# Substitutions in a minibinder against a PIN-domain protein

The target is a predicted nucleic acid-binding protein from Pseudomonadota that contains a PIN domain.

Target sequence: MSAKAFLDTNILIYALDQDQIKKQCAMHLIAQGHHISIQVLNEFASVCFKKLKLQPNQILSIIDLLERMADILDFNTQTIRHAIELKQRYKLQYYDSLIVATALGAKCDTLYSEDLQHGLIIDNQLQVINPFRLD

Starting binder sequence: SDEGLSPEEREERRLEKEELVKYYANYTLLEYVLGILIDQPRPDVRFTAALLERIGDALARQYAPIIFAQ

Modelled complex:
Amino acid sequence: MSAKAFLDTNILIYALDQDQIKKQCAMHLIAQGHHISIQVLNEFASVCFKKLKLQPNQILSIIDLLERMADILDFNTQTIRHAIELKQRYKLQYYDSLIVATALGAKCDTLYSEDLQHGLIIDNQLQVINPFRLD
Amino acid sequence: SDEGLSPEEREERRLEKEELVKYYANYTLLEYVLGILIDQPRPDVRFTAALLERIGDALARQYAPIIFAQ
């Protein structure tokens, strides 16, 4: 009875990528119905506008699809306070610490992320796994 | 096979099959719908519709307008 994992923003972005290996890996993880958060969706939308140059209707349709497949987590001021503490303790960038705090609050045991250090264990609970490693 | 399974084991097997069906429906929809939305390669619309119909799910009905508008 394993807890669901949490997916970082880059997982969602790679589902739209041209690299078929990373795309297939990302789609596999999304199709499993893991957690994402309102923060992750917010960052995803920003990337869709700024880097991918997608139109509003395209972005809305993709978000609708993600919302039907993933468990969407919100966060609150307690999450923000926890993220500030985690940033100090683990020397993280702030928005990374907010993702970690949200995943910890949902009792996830795995955070799939390319940008955080693969294998990092936070608070003896959450392990960061880079699903794109070629080992 | 269901032979010799307790009611609890049959229910567990049913739930596992339901999860597998949902996974394949999700993956198929991701591949097809993202292909349409961002103009990337995607499976044939008839194969996609036939596969989703065969695995028989409410998820296909949610996306039928997108699938069949093509």
């Amino acid at each position: 009875m394993s807890a669901k994992a949490f997916l970082d923003t880059n997982i969602l972005i790679y589902a739209l990528d041209q690299d078929q290996i990373k795309k297939q890996c990302a789609m596999h993880l999304i199709a499993q119905g893991h957690h994402i958060s309102i923060q992750v969706l917010n960052e995803f939308a920003s990337v869709c506008f700024k880097k991918l140059k997608l139109q509003p209707n395209q972005i809305l349709s993709i978000i609708d699809l993600l919302e039907r497949m993933a468990d969407i987590l919100d966060f609150n001021t307690q999450t923000i306070r926890h993220a500030i503490e985690l940033k100090q303790r683990y020397k993280l960038q702030y928005y990374d610490s907010l993702i970690v705090a949200t995943a910890l609050g949902a009792k996830c045991d795995t955070l799939y992320s390319e940008d955080l250090q693969h294998g990092l264990i936070i608070d003896n609970q959450l392990q960061v796994i880079n699903p794109f490693r070629l080992d | 096979s269901d032979e010799g399974l307790s009611p609890e084991e049959r229910e567990e097997r049913r739930l596992e099959k339901e999860e597998l069906v949902k996974y394949y429906a999700n993956y198929t929809l991701l591949e097809y719908v993202l292909g349409i939305l961002i103009d990337q390669p995607r499976p044939d619309v008839r194969f996609t519709a036939a596969l989703l119909e065969r695995i028989g799910d409410a998820l296909a009905r949610q996306y039928a307008p997108i699938i069949f508008a093509q």

All structures and effects on binding described here are computed by a prediction model, not measured in a laboratory.

## Trial 1: D39E

D39E, in the binder's first helix, is predicted to stabilize the complex greatly. D39 has no stable target contact, whereas E39 forms a salt bridge with target K23, plausibly thanks to its extra methylene. The pose also shifts: binder Q40 gives up its hydrogen bond to K23, while binder R46 gains packing against target N57 and L60 and a salt bridge with D64. The benefit may owe much to this wider rearrangement. The variant becomes the working design.

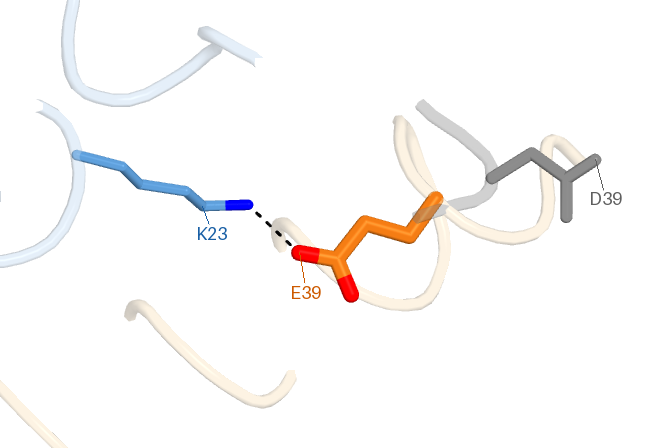
D39E beside target K23, with the old side chain in gray, the new one in orange and target residues in blue. Only one of the repeated predictions is pictured each time, with dashes for its possible hydrogen bonds; a bond that most other predictions lack is treated as absent in the text.

## Trial 2: Y23N and L52W

With Y23N in the first helix and L52W in the second, the modelled interface deteriorates sharply. Y23 hydrogen-bonds to target H28 and packs against H28, A31 and Q32; the smaller asparagine retains only Q32. Binder Y27 also loses touch with target A31. W52 keeps the leucine's packing on target D64 and L65 and adds a hydrogen bond to the S61 backbone. Losing the tyrosine is the likelier cause, though neither substitution is tested alone. Both are discarded.

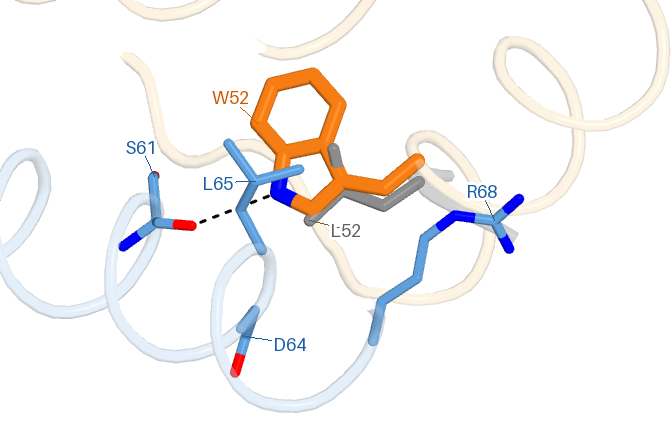
L52W with target S61, D64, L65 and R68.

## Trial 3: V33N

V33N is predicted to be very damaging. Both side chains pack against target L65 from the first helix, but a polar amide is probably a poor partner for leucine. Binder L37 gains contact with target Q58, while the E39 salt bridge to target K23 disappears, as does the packing of binder I38 on target L54 and binder R46 on target N57. Valine stays.

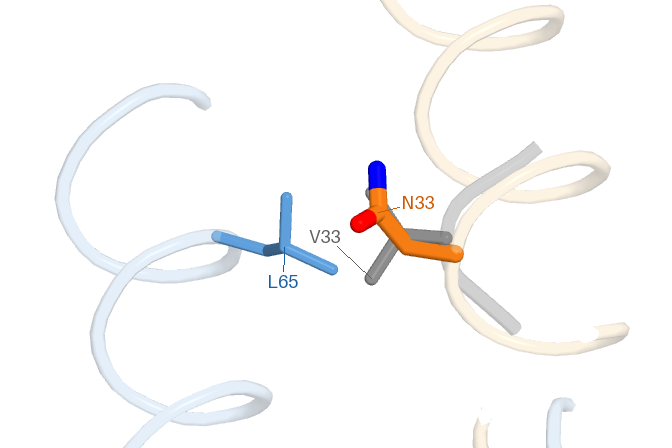
V33N beside target L65.

## Trial 4: L30Y and D44Y

Together, L30Y and D44Y are predicted to destabilize the complex severely, and no reliable binding arrangement emerges. L30 extends from the first helix into a hydrophobic patch formed by target M27, I30, A31, L65 and M69, whereas loop residue D44 only grazes target N57. Crowding of that patch by a rigid ring is a plausible explanation, but D44Y may contribute. Neither is kept.

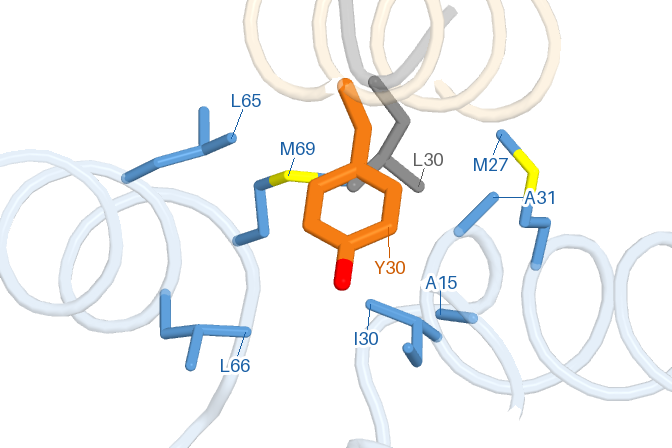
L30Y among target A15, M27, I30, A31, L65, L66 and M69.

## Trial 5: L30M

L30M is predicted to be tolerated, with no clear gain. Methionine reproduces the leucine's contacts with target M27, I30, A31, L65 and M69, which suggests that a flexible, nonpolar side chain of similar volume suits this patch. The working design retains leucine.

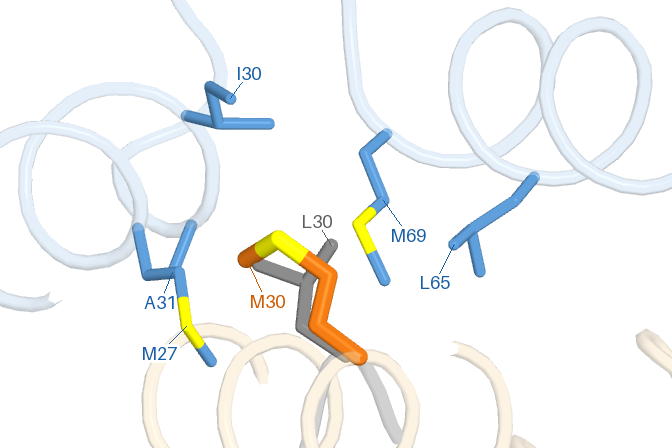
L30M among target M27, I30, A31, L65 and M69.

## Trial 6: P43Q

The modelled interface is essentially as good with P43Q. The loop proline brushes target Q55, N57 and Q58, and glutamine finds no lasting partner, so little appears to be at stake in the exchange. Binder L34 picks up contact with target L65 without evident benefit. The substitution is not adopted.

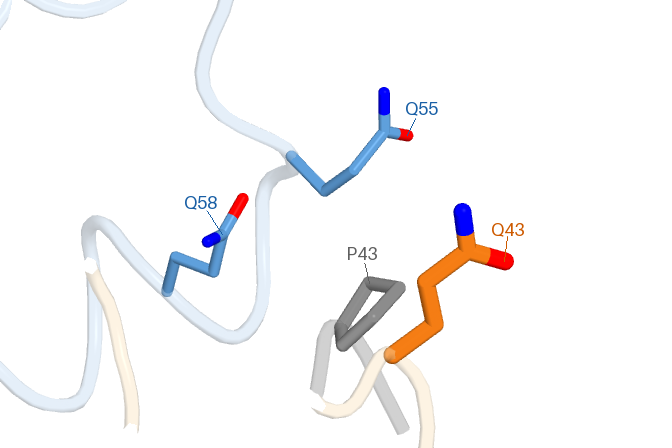
P43Q near target Q55 and Q58.

## Trial 7: N26R

N26R is predicted to be neutral. Like asparagine, arginine at this first-helix position hydrogen-bonds to the backbone of target A31 and packs against A31 and M69. Its flexibility probably lets it fill the same role despite its length. Binder L34 again reaches target L65. The working design keeps N26.

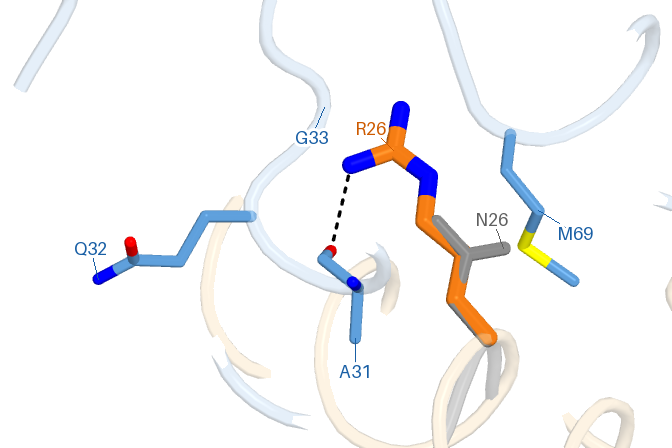
N26R with target A31, Q32, G33 and M69.

## Trial 8: E19D and G56D

The modelled interface deteriorates markedly under E19D and G56D. In the first helix, D19 loses the glutamate's faint contact with target M1. In the second, D56 forms a salt bridge with target R68, which glycine only approaches.

The pose shifts as well. Binder Q40 gains hydrogen bonds to target K23 and the backbones of L16 and D17, but binder E39 loses its salt bridge and R46 leaves target N57 and L60. The new polar contacts apparently fail to make up for the displaced ones. The pair is dropped, with the cause unresolved between them.

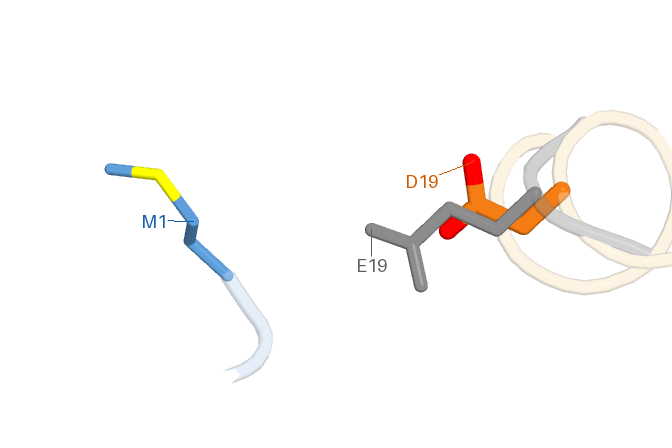
E19D near target M1.

## Trial 9: E19F and R46K

E19F with R46K leaves predicted binding about the same. F19 packs against target Q32, in place of the glutamate's marginal contact with M1. In the loop, K46 only skims target S61, giving up the arginine's packing on N57 and L60 and its salt bridge with D64. The effects may cancel, or both may be small. Neither substitution is carried forward.

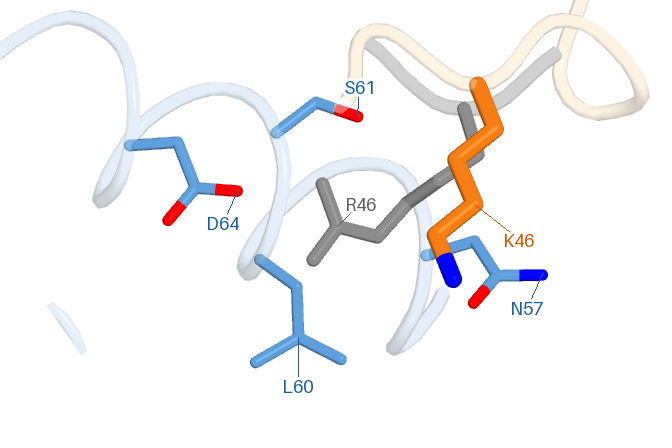
R46K with target N57, L60, S61 and D64.

## Trial 10: V45N

V45N is predicted to destabilize the complex. Both residues make only glancing contact with target N57 and S61, so direct contacts do not explain the result. Elsewhere, the salt bridges from binder E39 and R46 are lost, along with binder I38's packing on target L54. Binder L37 gains contact with target Q58, and the backbone of binder P43 hydrogen-bonds to target N57. Valine may help shape the loop, and it is retained.

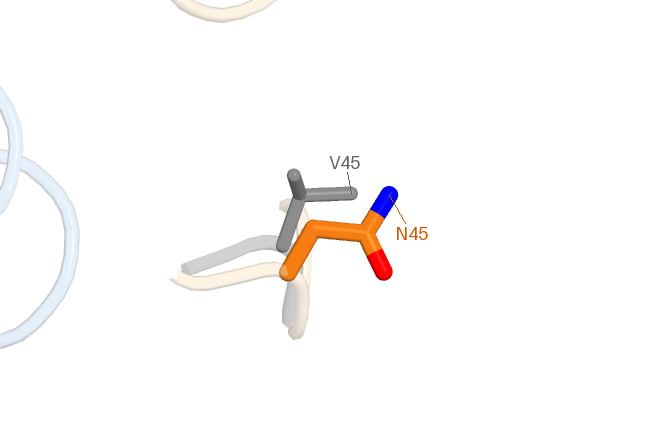
V45N, with no target residue close enough to be drawn.

## Trial 11: A49K

A49K, in the second helix, is predicted to make little difference. Alanine scarcely reaches target D64, while lysine packs against it and forms a salt bridge with target E67. The charges are complementary, but the cost of desolvating and ordering a lysine may offset the attraction. A49 remains.

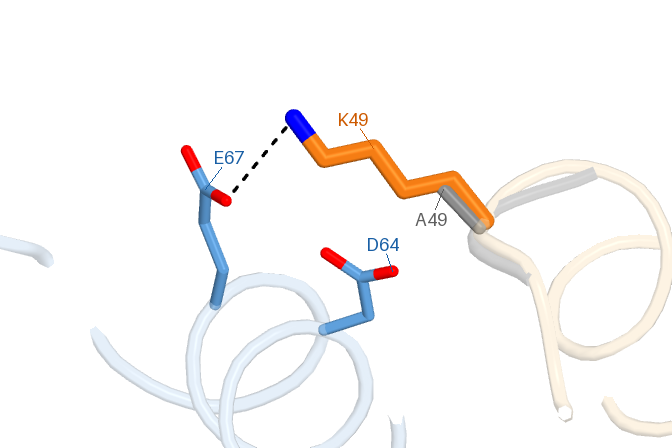
A49K beside target D64 and E67.

## Trial 12: L20P and N26I

The first-helix pair L20P and N26I is predicted to be highly damaging, leaving the binder without a dependable pose. L20 has no persistent target contact, but proline could break the helix there. Isoleucine cannot supply N26's side-chain hydrogen bond to the backbone of target A31. Either could account for the result, and both are set aside.

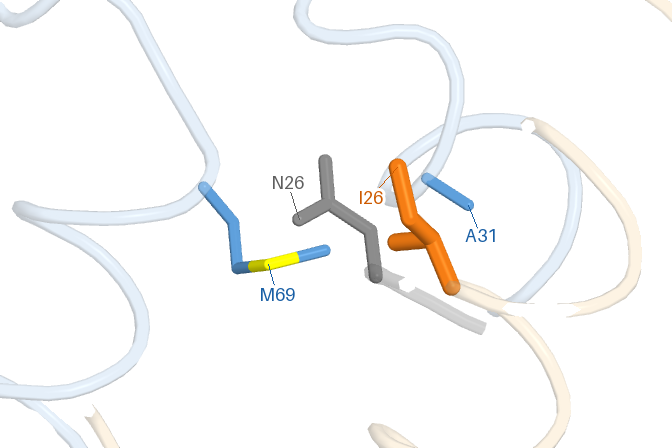
N26I beside target A31 and M69.

## Trial 13: N26Y

N26Y is predicted to destabilize the complex drastically, and the binder's placement becomes uncertain. Since arginine is tolerated here, size alone is an unlikely cause. More probably, the rigid ring cannot fit against target A31 and M69 while directing a hydrogen-bond donor at the A31 backbone. Asparagine stays.

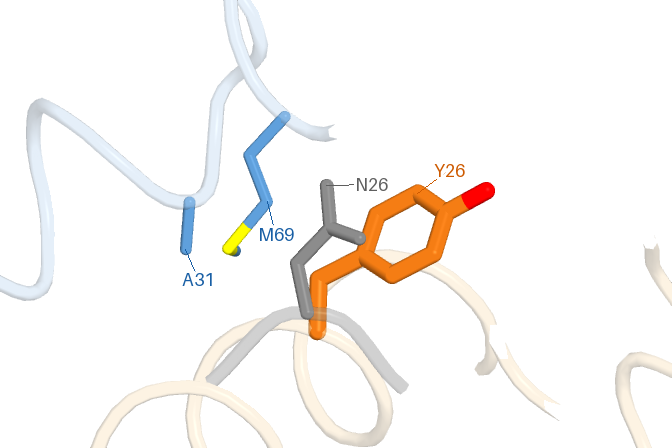
N26Y beside target A31 and M69.

## Trial 14: L30A and E39M

With L30A and E39M, the modelled interface deteriorates so far that no trustworthy pose remains. Alanine would leave the hydrophobic patch around target M27, I30 and L65 underfilled, and uncharged methionine cannot form a salt bridge with target K23. Their separate costs are unknown. The working design is unchanged.

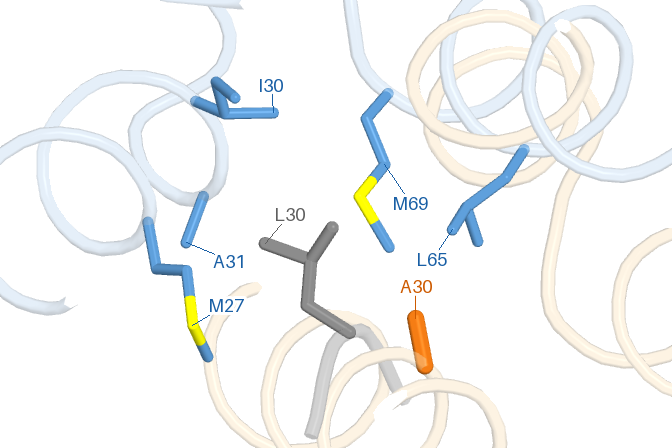
L30A with target M27, I30, A31, L65 and M69, the variant laid onto the earlier design's pose.

## Trial 15: P41G and P43S

Replacing two loop prolines through P41G and P43S is predicted to be advantageous. G41, like P41, lies at the edge of contact with target Q58, but S43 packs against target Q55 and Q58, which P43 only brushes. The backbone of binder R42 gains a hydrogen bond to Q58, binder L37 packs against that same glutamine, and binder L34 reaches target L65.

A less constrained loop may settle closer to the target. P43Q alone brings no gain, so removing that proline is not enough, and the credit belongs to the pair. Both substitutions enter the working design.

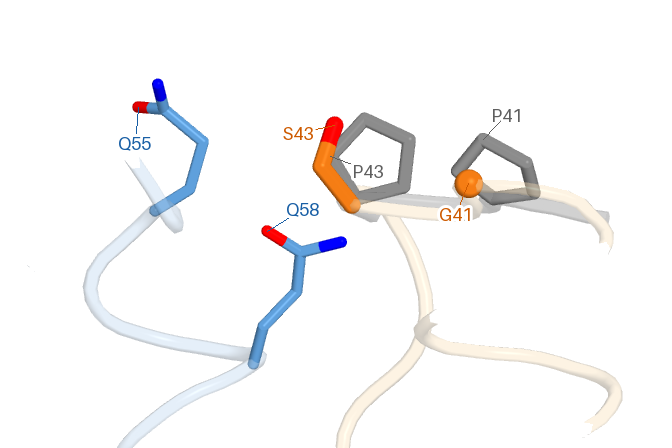
P41G and P43S near target Q55 and Q58.

## Trial 16: E39R and S43D

E39R with S43D is predicted to be tolerated, without improving on the working design. D43 preserves the serine's packing against target Q55 and Q58. R39 loses the salt bridge to target K23 and finds no regular partner. The contacts do not explain why this costs so little; the bridge may be dispensable with the revised loop, or D43 may compensate. E39 and S43 are kept.

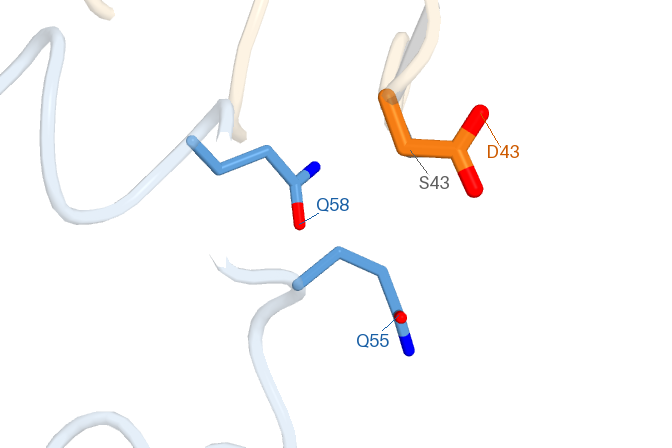
S43D beside target Q55 and Q58.

## Trial 17: L37P

L37P is predicted to be severely damaging, with no credible bound arrangement. Late in the first helix, L37 packs against target Q58 and hydrogen-bonds to it through the backbone. Proline removes the leucine side chain and probably distorts the helix that positions this bond. The substitution is rejected.

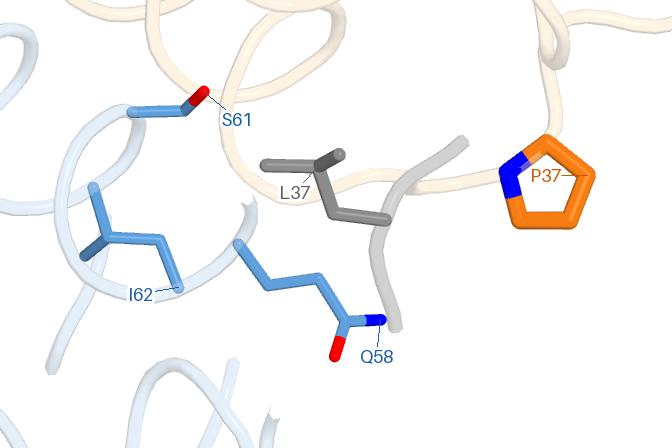
L37P with target Q58, S61 and I62, the variant laid onto the earlier design's pose.

## The final design

The best design comes from trial 15 and carries D39E, P41G and P43S. Its interface is modelled with confidence, and it is predicted to bind far better than the starting sequence.

Final binder sequence: SDEGLSPEEREERRLEKEELVKYYANYTLLEYVLGILIEQGRSDVRFTAALLERIGDALARQYAPIIFAQ

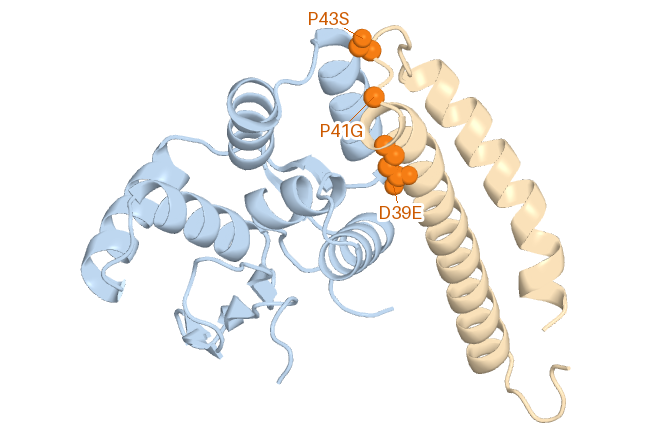
The final complex, with the target in pale blue, the binder in pale orange and the side chains that differ from the start as orange spheres.

## What the target wants from a binder

The predictions favor an intact helix with a nonpolar face against the target's hydrophobic surface. Binder position 30, facing target M27, I30, A31, L65 and M69, accepts leucine or methionine; tyrosine and alanine appear only in much poorer double variants. Binder V33 favors a nonpolar side chain against target L65. Binder Y27, L29, L34 and I38 extend this face, though they are not varied.

At the edge of this face, the predictions favor a donor at binder position 26 that can reach the target A31 backbone, either asparagine or arginine, and probably tyrosine at position 23 against target H28. Glutamate is favored over aspartate at position 39, although its salt bridge to target K23 does not appear essential.

Around target Q55 and Q58, the favored binder has L37, followed by a loop with G41, a small polar residue at position 43 and V45. Binder R46 and D57 pair with target D64 and R68, but adding further salt bridges brings no predicted gain in the variants tried. The predictions argue against proline within the first helix, tyrosine at position 26, and asparagine in place of valine at positions 33 and 45.